The target is a HicB-like antitoxin domain-containing protein from the Parcubacteria group.

Target sequence: MLSFVKVLNYTVKVHTAEEGGFWAEVPALPGCFTQGETIEEIAAMAKEAIECYIASLAKDGIRAPVEKKLKKQRSFFMPVEVRIRQFA

Starting antibody Fv, with each chain numbered sequentially: VH: EVQLVESGGGLVQPGGSLRLSCVASGFTFSDYYMNWVRQAPGKGLEWLSYITDSGGVTYYADSVKGRFTISRDNAKNSMYLQMNSLRAEDTAVYYCVRNIIVGVGKTRGIALDSWGQGTLVTVSS VL: DIVMTQSPLSLPVTPGEPASISCRSSQSLLILFYYRLDWYLQKPGQSPQLLIYLVSNRDSGVPDRFSGSGSGTDFTLKISRVEAEDVGVYYCMQLRLYITFGQGTRLEIK

Every structure here is predicted, and every binding outcome is inferred from those predictions rather than measured.

Round 1 mutates heavy isoleucine 101 to valine, heavy glycine 103 to arginine and light arginine 96 to glutamine. Heavy Ile101 rests on target Trp23 and Phe33, while heavy Gly103 has no regular partner. Light Arg96 touches target Tyr53, Ser56 and Leu57 and forms a salt bridge with Asp60.

Predicted affinity rises, and this design becomes the incumbent, the base for further mutations. Heavy Val101 keeps the aromatic contacts, light Gln96 gives up the bridge but holds its other neighbors, and heavy Arg103 pairs with target Glu18 and Glu19. Adding positive charge beside that acidic loop is a plausible source of the gain, though the mutations cannot be separated.

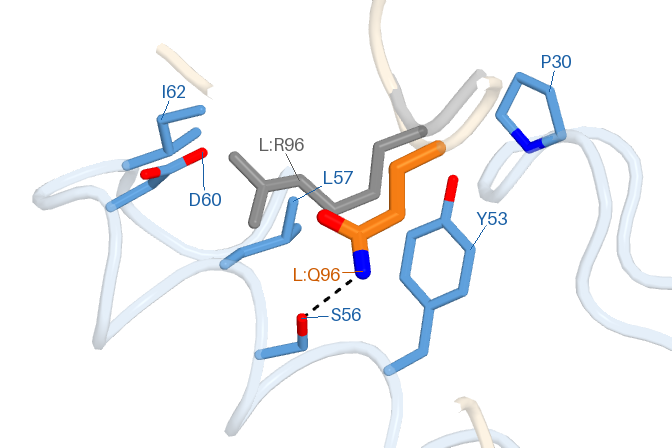
Light arginine 96 to glutamine near target Tyr53, Ser56 and Asp60, with the old side chain gray, the new one orange and target residues blue. In every panel, a dashed line is a polar contact in that particular model; the text follows the consensus of the predictions, so the two can differ.

Round 2 takes heavy tyrosine 59 to phenylalanine, heavy arginine 108 to threonine and heavy isoleucine 110 to serine. The tyrosine hydrogen-bonds to the backbone of target Ala28 and lies against Pro30 and Pro65. The arginine pairs with target Glu19 and covers Trp23 and Phe33, and the isoleucine touches target Gly31 and Phe33.

The combination is predicted to be harmful and is dropped. Heavy Phe59 keeps only target Pro65, heavy Thr108 only the aromatic rings, and heavy Ser110 only target Phe33. The missing hydroxyl and charge may both matter.

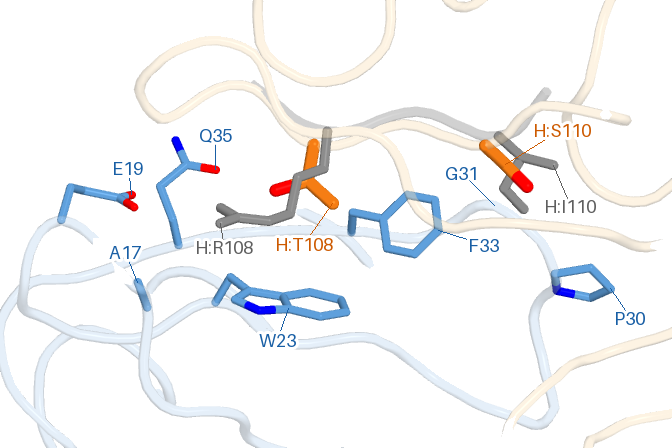
Heavy arginine 108 to threonine and isoleucine 110 to serine, near target Glu19, Trp23 and Phe33.

Round 3 pairs heavy arginine 108 to glycine with light glutamine 96 to arginine. The old arginine spans target Glu19, Trp23 and Phe33, and the glutamine meets target Tyr53, Ser56 and Leu57.

Predicted affinity falls sharply, and the complex is too uncertain to show new contacts. Since the starting design accommodates light Arg96, suspicion rests mainly on the glycine, which removes a whole side chain and may loosen the loop.

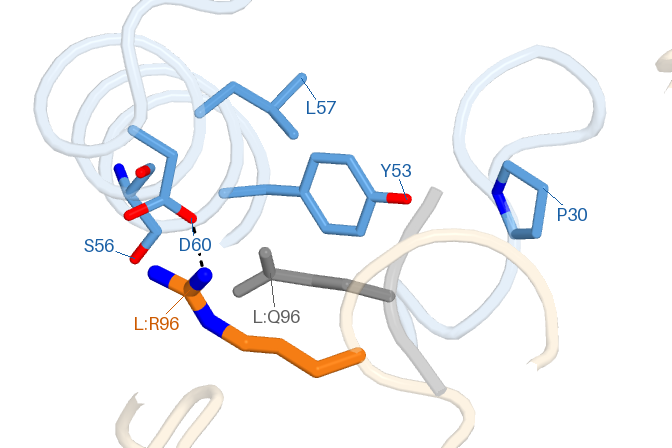
Light glutamine 96 to arginine beside target Tyr53, Ser56, Leu57 and Asp60.

In round 4, the mutations are heavy tyrosine 33 to tryptophan, heavy tyrosine 59 to tryptophan and heavy isoleucine 110 to serine. Heavy Tyr33 hydrogen-bonds to target Glu25, heavy Tyr59 to target Ala28, and heavy Ile110 sits on target Gly31 and Phe33.

This design is less likely to bind, by the model. Heavy Trp33 finds target Pro27 and Pro30, but the other new residues only graze the surface. Larger rings apparently do not make up for the lost hydrogen bonds and packing.

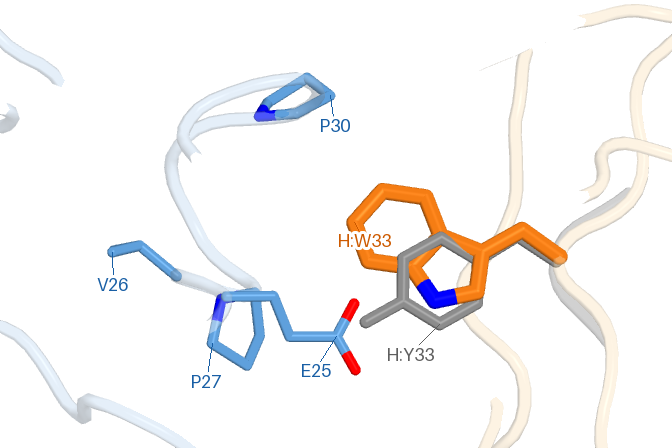
Heavy tyrosine 33 to tryptophan near target Glu25, Pro27 and Pro30.

Round 5 combines heavy tyrosine 33 to tryptophan with heavy arginine 108 to isoleucine, replacing partners of target Glu25 and Glu19, respectively.

The pair is predicted to be very harmful, and no reliable arrangement of the complex emerges. Isoleucine could suit the target's aromatic rings but cannot answer a glutamate's charge, which is one possible cause.

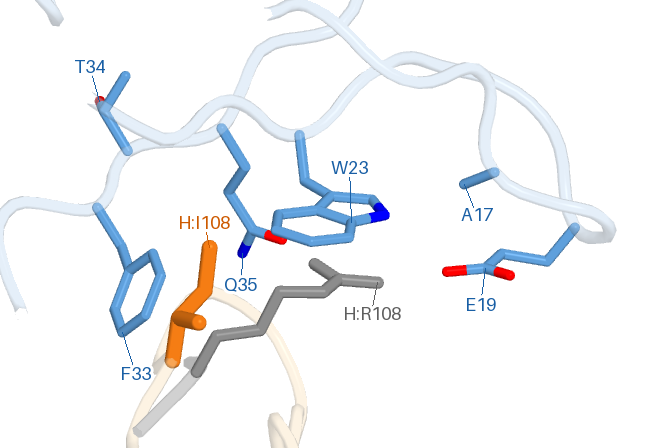
Heavy arginine 108 to isoleucine beside target Glu19, Trp23 and Phe33.

Round 6 changes heavy tyrosine 59 to methionine, heavy valine 101 to methionine and heavy arginine 108 to tyrosine. The first holds the target's Ala28 loop, while the other two share target Trp23 and Phe33.

Predicted affinity drops steeply, again without a trustworthy structure. The new side chains can reproduce neither the hydrogen bond from heavy position 59 nor the salt bridge from 108, but the blame cannot be divided.

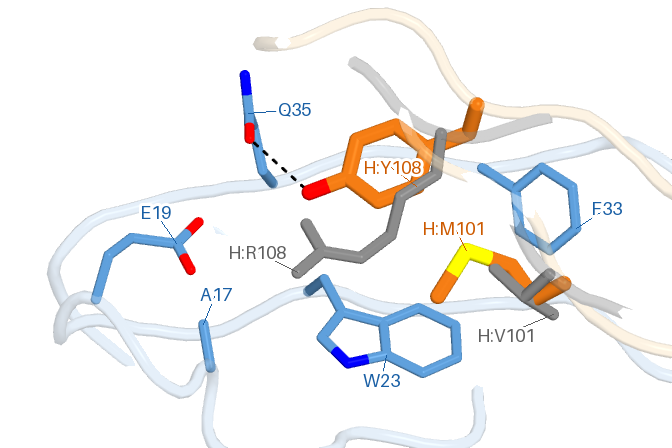
Heavy arginine 108 to tyrosine and valine 101 to methionine, near target Glu19, Trp23 and Phe33.

Round 7 brings heavy aspartate 53 to threonine and light leucine 95 to methionine. The aspartate forms salt bridges with target Lys13 and Lys72, and the leucine leans on target Pro30.

By the model, binding becomes less likely. Light Met95 still covers the proline, whereas heavy Thr53 only brushes target Lys13. The lost negative charge is the likelier explanation.

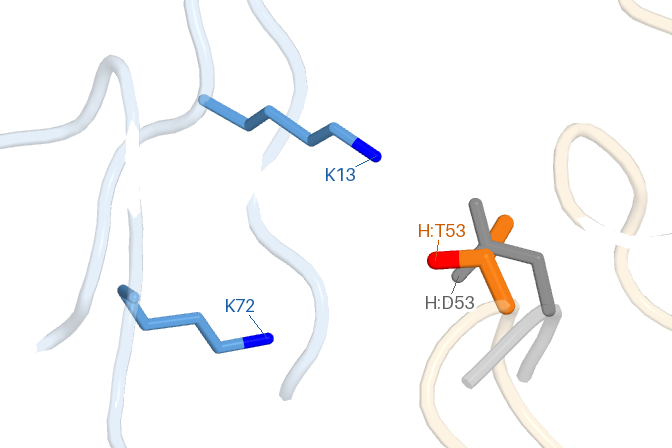
Heavy aspartate 53 to threonine beside target Lys13 and Lys72.

Round 8 mutates the same partners of the target's lysines and Pro30: heavy aspartate 53 to serine and light leucine 95 to glutamate.

Predicted affinity falls a long way. Both new residues make only faint contact, and light Gln96 loses its hold on target Tyr53. Serine lacks charge just as threonine does, so the steeper fall may reflect putting a carboxylate against a nonpolar proline ring.

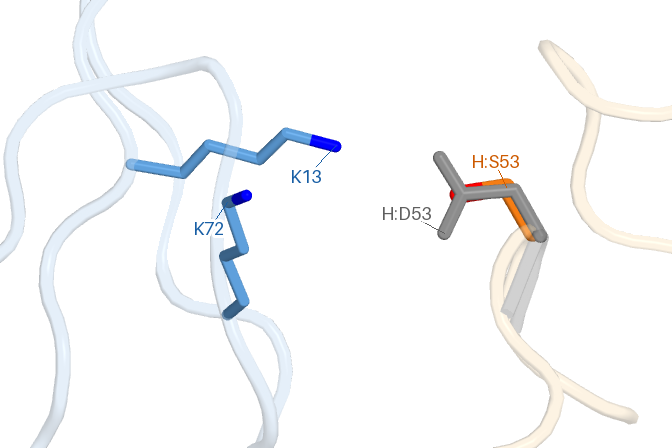
Heavy aspartate 53 to serine beside target Lys13 and Lys72.

Round 9 tries heavy glycine 105 to tyrosine and heavy arginine 108 to tryptophan. The glycine skims target Glu19, which the arginine pairs with while lying over target Trp23 and Phe33.

The result is much less likely to bind, by the model. Heavy Trp108 keeps the aromatic packing and even hydrogen-bonds to target Gln35, which heavy Tyr105 just reaches. That bond seems a poor exchange for a salt bridge, although replacing a flexible glycine could also strain the loop.

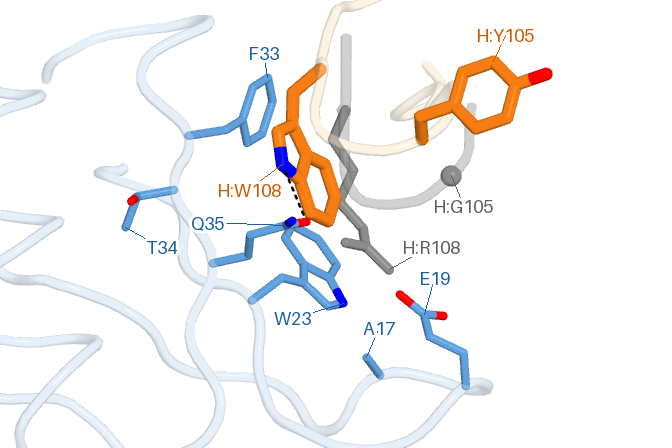
Heavy arginine 108 to tryptophan and glycine 105 to tyrosine, near target Glu19, Trp23, Phe33 and Gln35.

Round 10 turns heavy tyrosine 33 to isoleucine and heavy tyrosine 59 to tryptophan. These tyrosines hydrogen-bond to target Glu25 and the Ala28 backbone, respectively.

Together the mutations are predicted to be harmful. Heavy Ile33 hardly reaches target Pro27, and heavy Trp59 lies against target Ile62 and Pro65, leaving Ala28 and Pro30. As in round 4, tryptophan appears unable to fit that loop as tyrosine does.

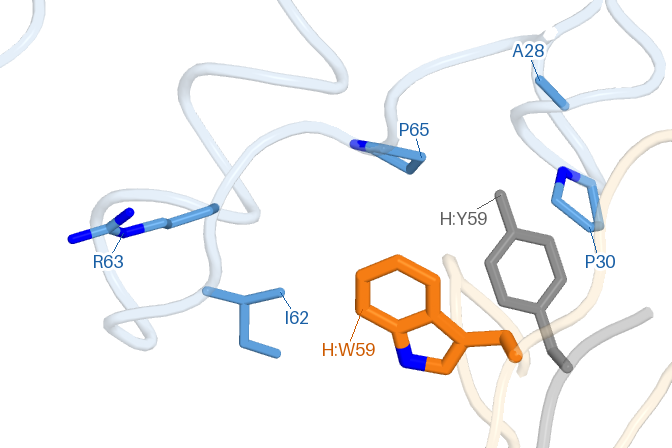
Heavy tyrosine 59 to tryptophan among target Ala28, Pro30, Ile62 and Pro65.

Round 11 mutates heavy tyrosine 59 to phenylalanine, heavy arginine 108 to glutamine and light leucine 32 to methionine. The heavy residues supply polar links to target Ala28 and Glu19, and the leucine touches target Ala49.

Predicted affinity falls, so the round 1 design remains the incumbent. Light Met32 spreads over target Glu48, Ala49 and Cys52, while heavy Phe59 and Gln108 keep much of their packing but lose those polar links. This suggests that covering the surface is not enough.

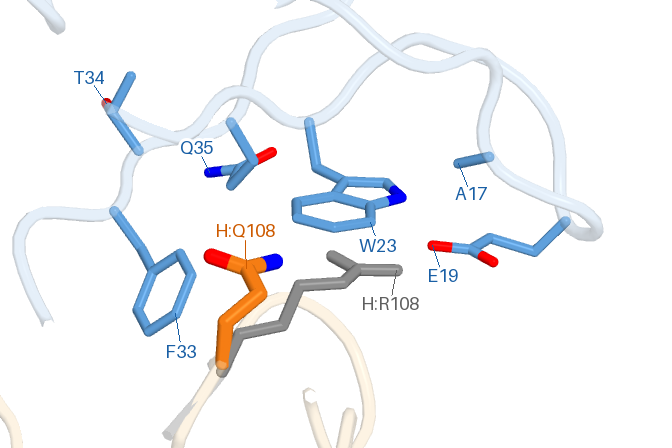
Heavy arginine 108 to glutamine beside target Glu19, Trp23 and Phe33.

Round 12 pairs heavy tyrosine 33 to serine with heavy threonine 107 to valine. The tyrosine hydrogen-bonds to target Glu25, and the threonine has no consistent contact.

The pair is predicted to be helpful, and both mutations enter the incumbent. Neither new residue engages the target steadily, and heavy Asp53 loses its bridge to target Lys72, so the contacts do not explain the gain. They do suggest that the bond to target Glu25 is dispensable.

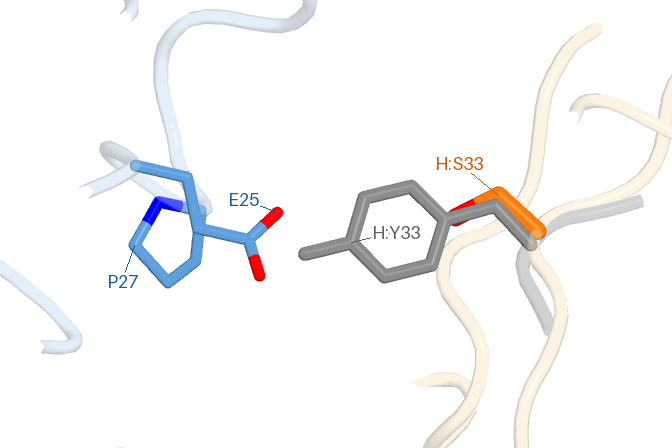
Heavy tyrosine 33 to serine near target Glu25 and Pro27.

Round 13 combines heavy isoleucine 110 to serine with light isoleucine 31 to glutamine. The heavy isoleucine rests on target Gly31 and Phe33, while the light one grazes target Cys52, Tyr53 and Ser56.

Predicted affinity rises, making this the new incumbent. Heavy Ser110 retains only slight contact, but light Gln31 hydrogen-bonds to the backbone of target Ala49 and lies against Tyr53. Glutamine's length and amide tip plausibly suit this helix. The serine also appears in the rejected designs of rounds 2 and 4, so it may simply be a passenger.

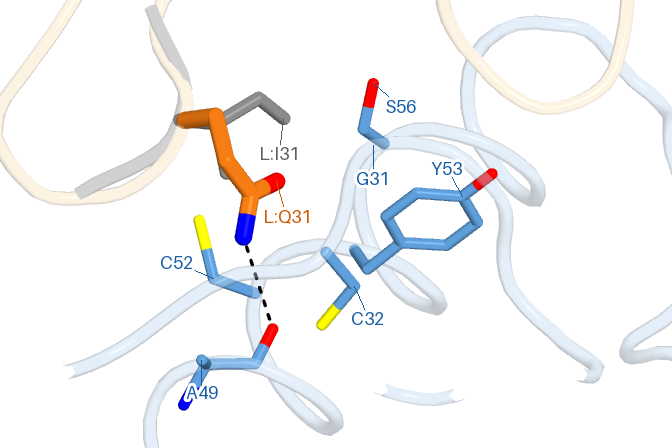
Light isoleucine 31 to glutamine beside target Ala49, Cys52, Tyr53 and Ser56.

Round 14 takes heavy arginine 103 to isoleucine, heavy arginine 108 to glycine and light glutamine 31 to arginine. Between them, the heavy arginines engage target Glu18 and Glu19, and the glutamine holds target Ala49 and Tyr53.

By the model, binding is far less likely. The antibody shifts on the target, with heavy Ile103 settling on target Trp23 and Phe33, heavy Gly108 scarcely in contact, and light Arg31 pairing with target Asp60. The new bridge probably cannot offset losing those to the acidic loop.

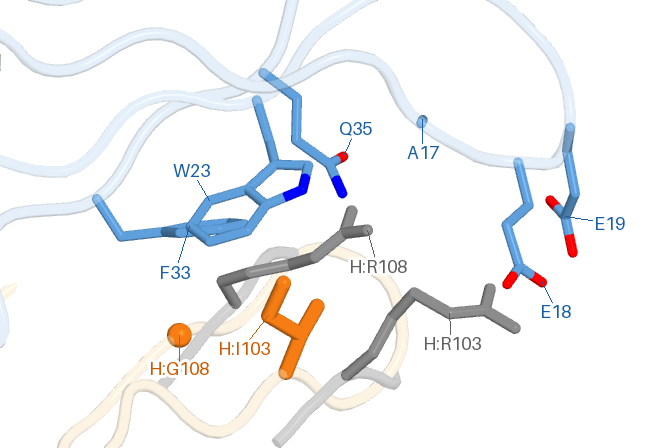
Heavy arginine 103 to isoleucine and arginine 108 to glycine, near target Glu18, Glu19, Trp23 and Phe33.

Round 15 changes heavy tyrosine 59 to serine and heavy valine 107 to glutamate. The tyrosine bonds to target Ala28 and lies against Pro30 and Pro65, while the valine skims target Gln35.

This is predicted to be very harmful. Heavy Ser59 loses regular contact, heavy Glu107 stays marginal, and light Tyr34 and Arg36 lose hydrogen bonds to target Gly31 and Ser56. Serine has a hydroxyl but presumably lacks the reach to use it, and the glutamate's charge may add to the cost.

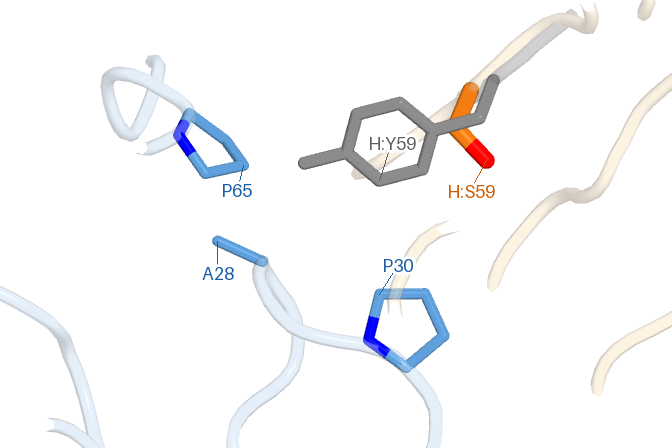
Heavy tyrosine 59 to serine near target Ala28, Pro30 and Pro65.

Round 16 mutates heavy tyrosine 59 to serine, light phenylalanine 33 to methionine and light tyrosine 98 to leucine. The old residues touch the target's Ala28 loop, Met45 and Ile62, respectively.

Predicted affinity falls sharply, and the incumbent stands. Heavy Ser59 only brushes target Pro30, light Met33 has no lasting contact, and light Leu98 just reaches target Tyr53. Removing these aromatic rings probably leaves the surface poorly covered in several places.

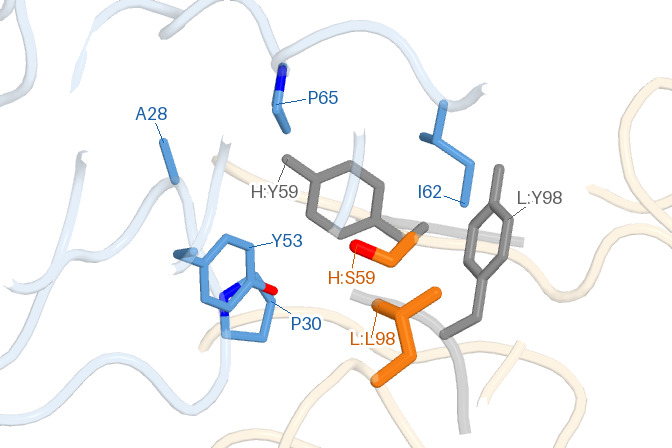
Heavy tyrosine 59 to serine and light tyrosine 98 to leucine, near target Ala28, Pro30, Tyr53 and Ile62.

The best design is the incumbent from round 13, which has a confidently modelled interface and is predicted to be far more likely to bind than the start. Its heavy chain carries tyrosine 33 to serine, isoleucine 101 to valine, glycine 103 to arginine, threonine 107 to valine and isoleucine 110 to serine. Its light chain carries isoleucine 31 to glutamine and arginine 96 to glutamine.

Final sequence: VH: EVQLVESGGGLVQPGGSLRLSCVASGFTFSDYSMNWVRQAPGKGLEWLSYITDSGGVTYYADSVKGRFTISRDNAKNSMYLQMNSLRAEDTAVYYCVRNIVVRVGKVRGSALDSWGQGTLVTVSS VL: DIVMTQSPLSLPVTPGEPASISCRSSQSLLQLFYYRLDWYLQKPGQSPQLLIYLVSNRDSGVPDRFSGSGSGTDFTLKISRVEAEDVGVYYCMQLQLYITFGQGTRLEIK

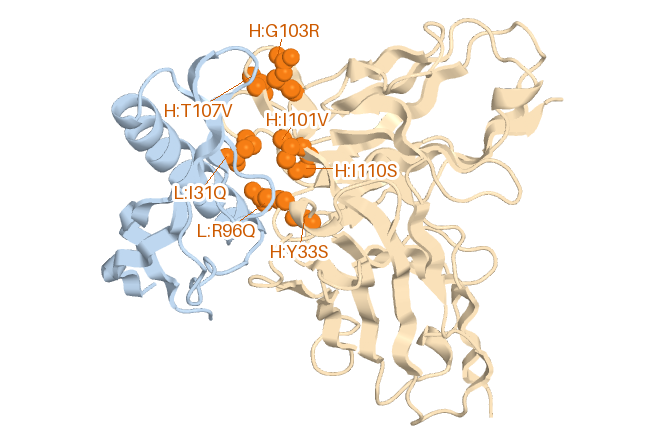
The final complex, with the target pale blue, the antibody pale orange and side chains that differ from the start as orange spheres.

Because the mutations all come in groups, lessons about single positions remain inferences. The predictions favor matching the target's charges, with arginines at heavy 103 and 108 facing its Glu18 and Glu19 loop and aspartate at heavy 53 facing its Lys13. Heavy Arg108 also joins the nonpolar heavy Val101 over target Trp23 and Phe33, and every design that replaces it fares worse. The same holds for heavy Tyr59, whose ring meets the target's prolines while it hydrogen-bonds to the Ala28 backbone.

On the light chain, the predictions favor glutamines at 31 and 96 to hydrogen-bond along the target's Tyr53 helix, a nonpolar residue at 95 against target Pro30, and probably aromatic rings at 33 and 98. Heavy positions 33 and 110 can be small. The changes to avoid are neutralizing the heavy chain's charged anchors, putting an acid against target Pro30, and replacing heavy Tyr59 or Arg108 with a side chain that offers packing without the matching polar contact.